Engineer: The target is an HPr family phosphocarrier protein from Domibacillus: MTMLQKQIVVGLDPGLESRAASHFVQKASSFSSDILLIKNEKKVAAKSIMGIMASAIRQGDNVTLITNGQDEEKAIHVLGGILTSGFDK

The starting binder is a nanobody: QVQLQESGGGLVQAGGSLRLSCAASGYTYGIYIMGWYRQAPGKEREFVAAIERDGTPAYADSVKGRFTISRDNAKNTVYLQMNSLKPEDTAVYYCAASRDGWKVTTYWGQGTQVTVSS

Co-folded model of the target and the binder:
């Protein structure tokens, strides 16, 4: 099974807090792929709002984004972009 | 299969307090995080608070300083102490629990009504 990973310095200000965390999880949930974030060796399922809130991912953090599934390429591109540059407006 | 049973909801005046409890039973191995969501009529379900097995809490901004989440790992139970309640806190409160891993498996309780009168 092929999977993709990308190392990201979080550019999203101030990070995955509150509303931004909720929107990120909603977007992650739109993909069929399994999606994992790793911060400081701690694994967090990107589709879990409780997990994402507890991870305390902030602007400037180094994270690894991993996607595994049928739409893994689209998932890593879209979610990586959000983490790097924020949500499109 | 994990079953979540909430208790402690009810009717309270603004400024009052309630303590919600949620006990997990069944196959609880691998549950690393438990927490609370709420849903008011006509609104989307929203995150309230969560606590990891190691006791690390997280809160929604709207409840920080007023709500406290805690857990008893021996009982697989989480508690939500809700102080300084406002009418805006009126909602059905749902307990949730998640396993660690690639696939997100989230278990939900049936919900408990919290009503805060003005």
């Amino acid at each position: 099974m092929t999977m993709l990973q990308k190392q990201i310095v979080v550019g999203l200000d101030p990070g995955l807090e509150s509303r931004a965390a909720s929107h990120f999880v909603q977007k992650a949930s739109s993909f069929s792929s399994d999606i994992l974030l790793i911060k400081n060796e701690k694994k967090v399922a990107a589709k879990s709002i409780m997990g994402i809130m507890a991870s305390a991912i902030r602007q400037g953090d180094n994270v690894t984004l991993i996607t595994n599934g049928q739409d893994e390429e689209k998932a890593i591109h879209v979610l990586g972009g959000i983490l790097t540059s924020g949500f499109d407006k | 299969q994990v079953q979540l049973q909430e208790s402690g909801g009810g009717l309270v005046q603004a400024g009052g307090s309630l303590r919600l409890s949620c006990a997990a039973s069944g196959y609880t191995y691998g549950i690393y995080i438990m927490g609370w969501y709420r849903q008011a009529p006509g609104k989307e379900r929203e995150f309230v608070a969560a606590i990891e097995r190691d006791g690390t809490p997280a809160y929604a901004d709207s409840v920080k300083g007023r709500f406290t989440i805690s857990r008893d790992n021996a009982k697989n139970t989480v508690y939500l102490q809700m102080n300084s309640l406002k009418p805006e806190d009126t909602a059905v409160y749902y307990c949730a629990a998640s396993r660690d891993g690639w696939k997100v498996t989230t278990y939900w309780g049936q919900g408990t009504q919290v009503t805060v009168s003005s």

What does the site look like?

Analyst: It spans the target's helical stretch I49 to S55, loop residues including S18, K47 and S48, and strand residues including D34 to L36 and K42 to A45. Numbering is sequential along each chain, with no antibody scheme. Every structure and binding verdict here is a computed prediction, not a measurement. Each design alters the best so far, the template, beginning with a nanobody that has no reliable placement on the target.

Engineer: Does W102V tend to improve or spoil binding?

Analyst: It is predicted to spoil it. A large aromatic in CDR3 becomes a small branched side chain, but neither version docks convincingly, so contacts cannot say why.

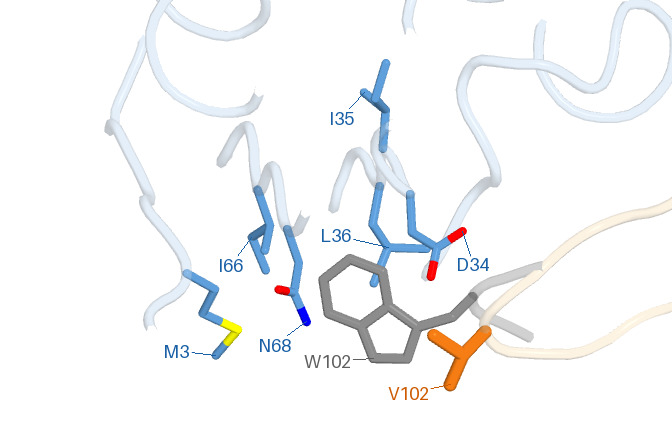
W102V is shown with the old side chain gray, the new one orange, and target residues M3, D34, I35, L36, I66 and N68 blue. The close-ups each come from a single predicted structure, whose polar contacts are dashed; the discussion ignores those that don't recur across predictions.

Engineer: Does G35L/Y59D make it bind better?

Analyst: No, it is expected to bind worse. CDR1 gains bulk and CDR2 trades an aromatic for an acid, still without a dependable pose to interpret.

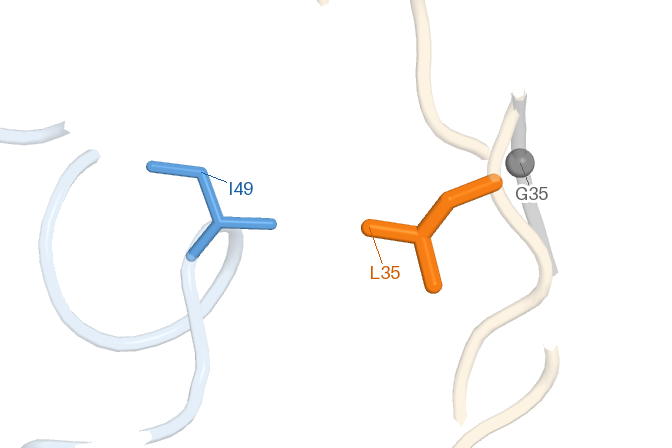
G35L appears near target I49, with the old binder laid onto the new pose.

Engineer: Does E52Y/A96Y weaken binding?

Analyst: Yes, in the prediction it does. Tyrosines replace an acid in CDR2 and an alanine in CDR3. Placement remains uncertain, and so does the cause.

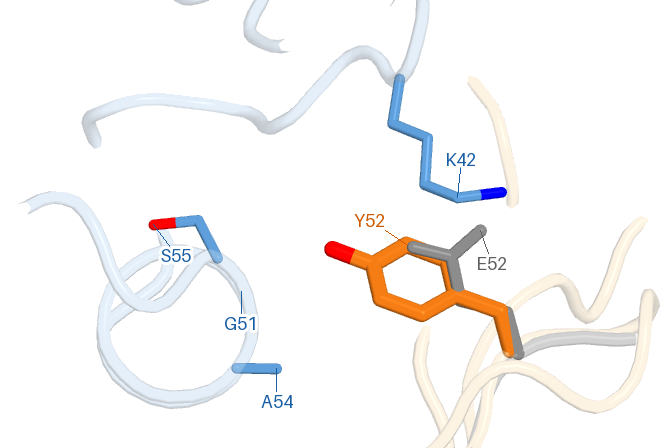
E52Y appears with target K42, G51, A54 and S55, the old binder overlaid on the new pose.

Engineer: Characterise the outcome of A97K/G101K.

Analyst: Impaired binding, as modelled. These lysines add length and positive charge to CDR3 without settling the binder anywhere.

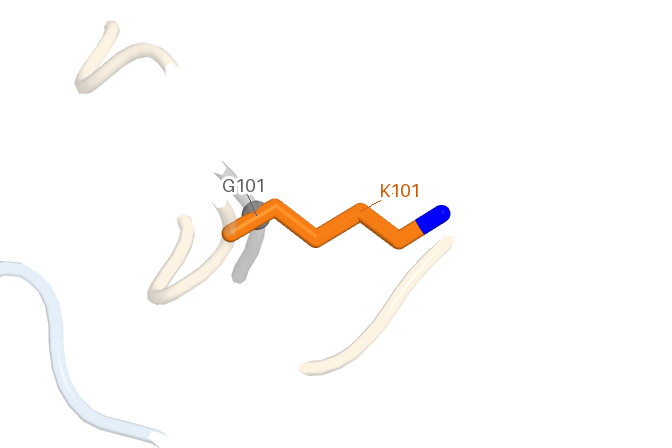
G101K is shown with no target residue close enough to draw.

Engineer: Is G35S an upgrade?

Analyst: No, a predicted downgrade. Even a small polar side chain fares worse than glycine at this CDR1 position, with no trustworthy contacts to explain it. The starting nanobody remains the template.

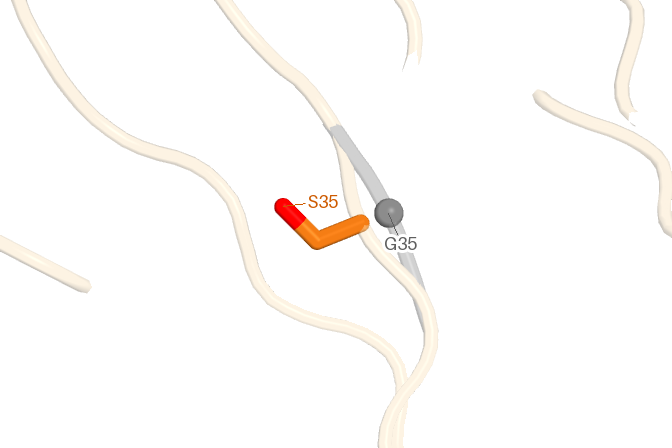
G35S is shown with the old binder laid onto the new pose and no target residue in range.

Engineer: Does D54W/S98E improve binding or spoil it?

Analyst: It improves predicted binding greatly and becomes the template, now with a credible pose. In CDR3, E98 hydrogen-bonds to target S48 and rests against target M50, while W54 in CDR2 makes no consistent contact. Glutamate reaches farther than serine, plausibly offering its tip to the hydroxyl and its stem to the methionine. The swaps arrive together, though, so neither earns sole credit.

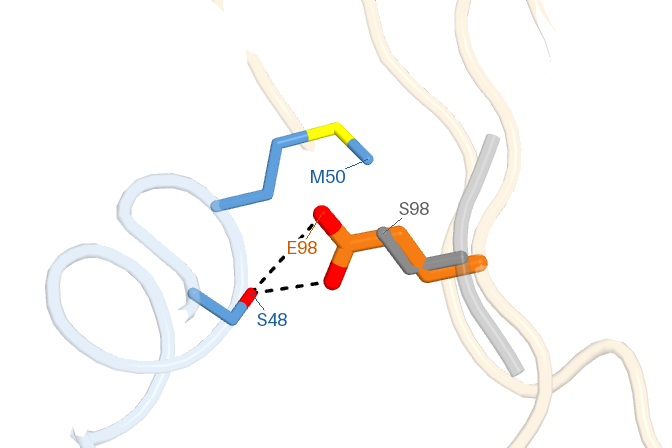
S98E is shown with target S48 and M50.

Engineer: Does E98G/V104P give better binding?

Analyst: No, predicted binding is far worse, and the pose becomes unreliable. Glycine removes the side chain that meets target S48 and M50. Proline replaces a valine lying against target K47 and S48, and restricts the CDR3 backbone. Either change could be responsible.

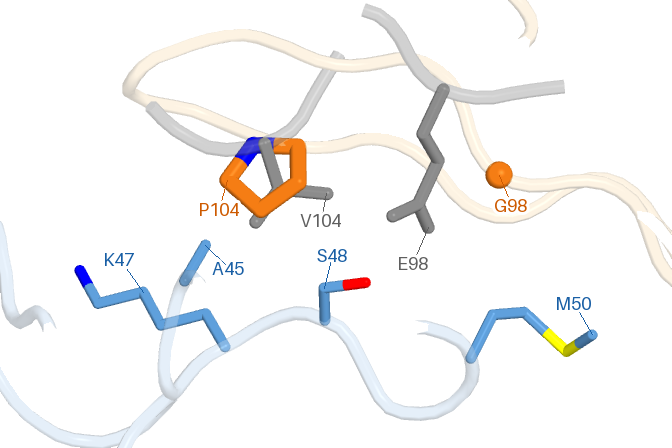
E98G/V104P is shown with target A45, K47, S48 and M50.

Engineer: Does I33M/A97R weaken binding?

Analyst: Yes, it is expected to. In CDR1, M33 keeps isoleucine's contact with target M50 and adds target A54, while binder W102 picks up target I35. But R97 loses alanine's faint touch on M50, and binder A96 also leaves that methionine. A poorer CDR3 fit around M50 may outweigh the gains.

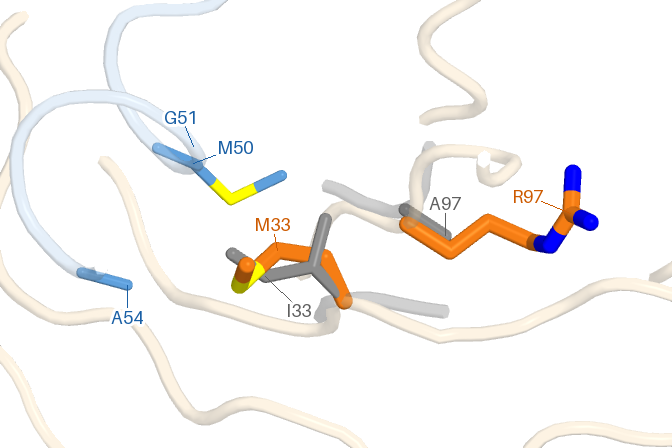
I33M/A97R is shown with target M50, G51 and A54.

Engineer: How would you characterise Y32T/A50F?

Analyst: Severely impaired binding in the prediction, with no dependable placement. In the template, CDR1's Y32 grazes target V44, S48 and G51, and CDR2's A50 sits against target M50. Phenylalanine may crowd the methionine, though losing the tyrosine ring could also matter.

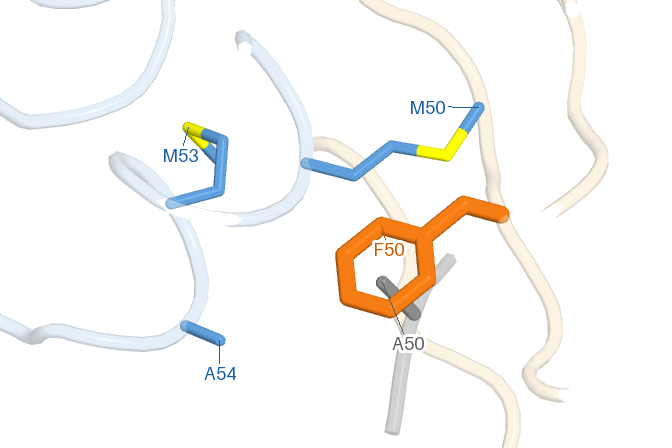
A50F is shown with target M50, M53 and A54.

Engineer: Is E52N/E98T an upgrade?

Analyst: No, a steep predicted downgrade that leaves the pose uncertain. Binder E52 forms a salt bridge with target K42 and touches target A54, and neutral asparagine cannot keep that charge pairing. Threonine may also be too short to replace E98 at target S48 and M50. The effects cannot be separated.

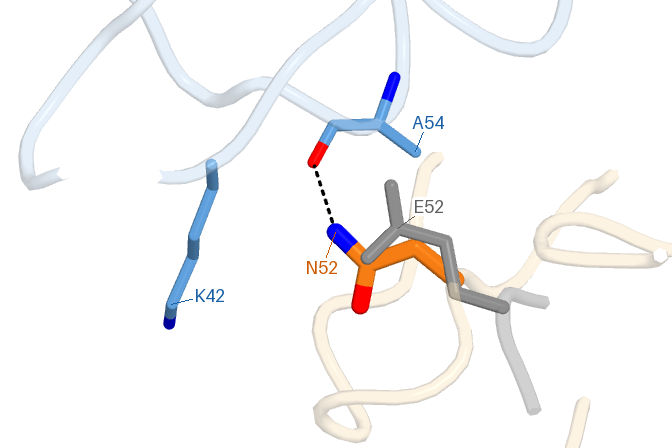
E52N is shown with target K42 and A54.

Engineer: Does E52Y alone tend to help or harm binding?

Analyst: It is predicted to harm it. Tyrosine hydrogen-bonds to the backbone of target G51 and lies against target G51, A54 and S55, and binder W102 gains target I35. The salt bridge to target K42 disappears, however, and on this template the new contacts apparently do not repay it.

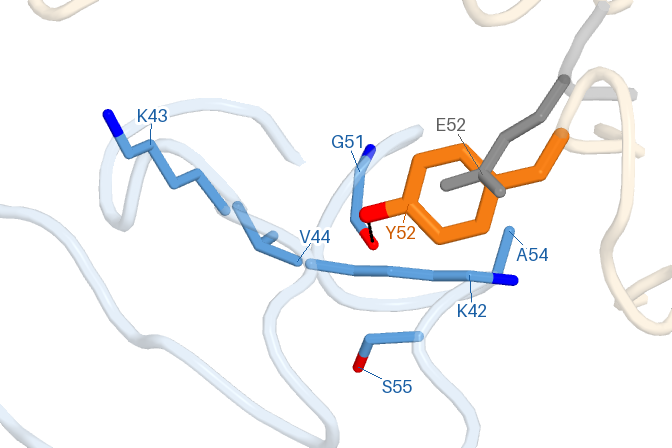
E52Y is shown with target K42, K43, V44, G51, A54 and S55.

Engineer: Does A58G make it bind better?

Analyst: Yes, computed binding goes up, and this becomes the template. Alanine in CDR2 presses on target M53, whereas glycine only brushes target M53 and A54. Elsewhere, binder W54 now meets target K42, binder K64 hydrogen-bonds to target S18, and binder W102 reaches target I35, although E52 loses its salt bridge. Removing a methyl and freeing the backbone may let the nanobody settle differently.

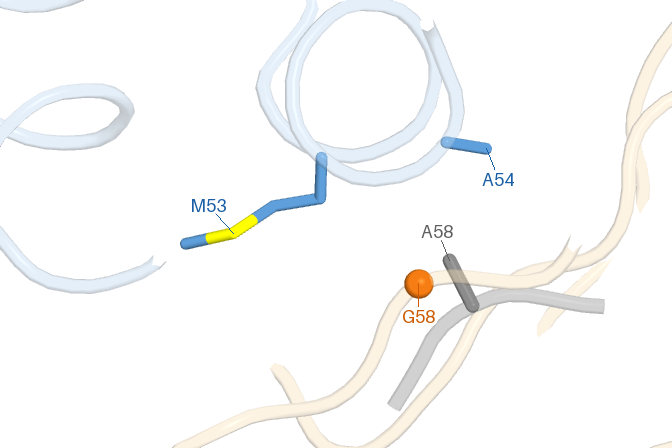
A58G is shown with target M53 and A54.

Engineer: Does E52Y/T56Q weaken binding?

Analyst: No, it is predicted to strengthen it, and both swaps enter the template. Where E52 only contacts target A54, Y52 also covers target G51 and hydrogen-bonds to its backbone. T56 skims target A54 and A56, while the longer Q56 hydrogen-bonds to the backbone of target A54 and S55. Binder Y32 gains a backbone hydrogen bond with target K43, and binder K64 loses target S18. Tyrosine may cost less now that the salt bridge is already gone, or glutamine may supply the whole gain.

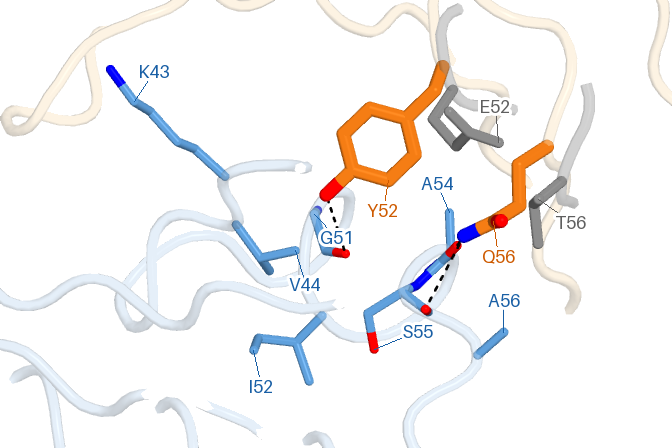
E52Y/T56Q is shown with target residues including K43, G51, A54 and S55.

Engineer: Characterise the outcome of P57T.

Analyst: Essentially unchanged binding, as modelled, so the template keeps proline. Either residue at this CDR2 position only grazes target A54, which suggests little is at stake.

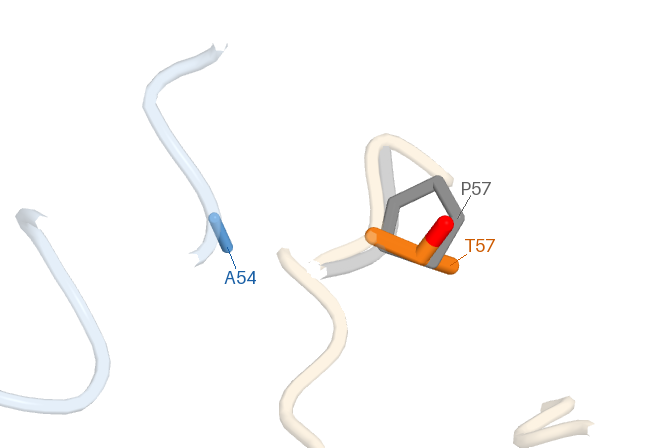
P57T is shown with target A54.

Engineer: Is T105L an upgrade?

Analyst: No, more of a predicted sidegrade, and it is not kept. Neither side chain at this CDR3 position holds a contact, so the extra hydrophobic surface seems to find no partner.

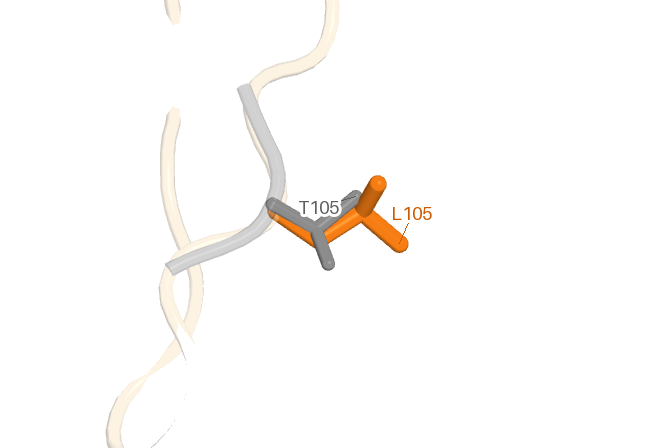
T105L is shown with no target residue near enough to draw.

Engineer: Does G35Y/Y52Q tend to improve or spoil binding?

Analyst: It is predicted to spoil it badly, leaving no convincing pose. Binder G35 lightly touches target M50, so a tyrosine there may obstruct it. Glutamine also removes the ring lying on target G51 and A54. Either or both could explain the drop.

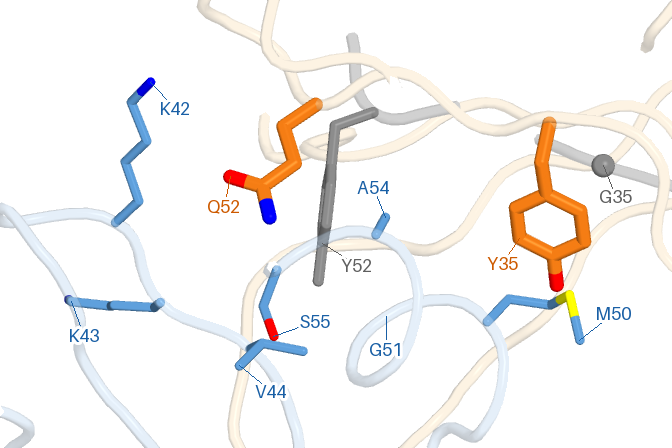
G35Y/Y52Q is shown with target residues including M50, G51, A54 and S55.

Engineer: Which design comes out best overall?

Analyst: The one carrying E52Y/D54W/T56Q/A58G/S98E, with a confidently modelled interface and far better predicted binding than the start: QVQLQESGGGLVQAGGSLRLSCAASGYTYGIYIMGWYRQAPGKEREFVAAIYRWGQPGYADSVKGRFTISRDNAKNTVYLQMNSLKPEDTAVYYCAAERDGWKVTTYWGQGTQVTVSS

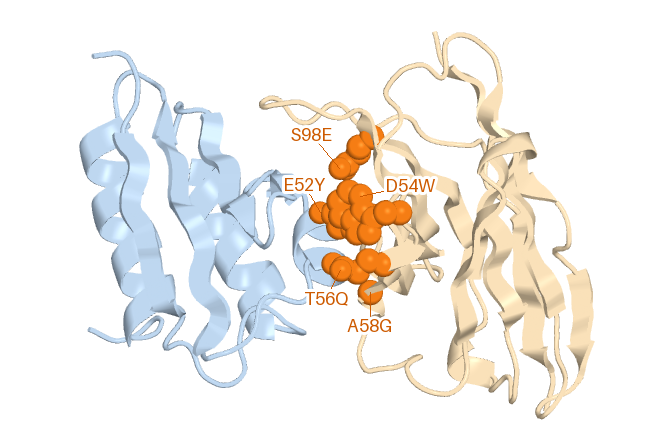
The whole final complex shows the target in pale blue, the binder in pale orange, and side chains that differ from the start as orange spheres.

Engineer: What does this target want from a binder?

Analyst: The predictions favor a largely hydrophobic cradle for target M50, formed by binder I33, A50 and A96 with framework Y37 and F47. Binder E98 borders it, long enough to touch the methionine and hydrogen-bond to target S48, while V104 lies against target K47 and S48.

In CDR2 they favor glycine at 58 and, on that background, Y52 with Q56, side chains able to hydrogen-bond to the target's helical backbone. Aromatic W54 rests on target K42. Elsewhere, binder Y32 bonds to target K43's backbone, binder D61 bonds to target S18, and binder K103 pairs with target D34. The broad ring of W102 covers target M3, D34 to L36, I66 and N68.

They disfavor shrinking W102, and designs that enlarge binder positions 35, 50, 96 or 97 or shorten E98, though most of that evidence comes from paired swaps. Extra contacts alone are a poor guide, as E52Y shows when it displaces a salt bridge. Above all, the favored designs leave room for target M50 and place hydrogen-bonding side chains around that hydrophobic centre.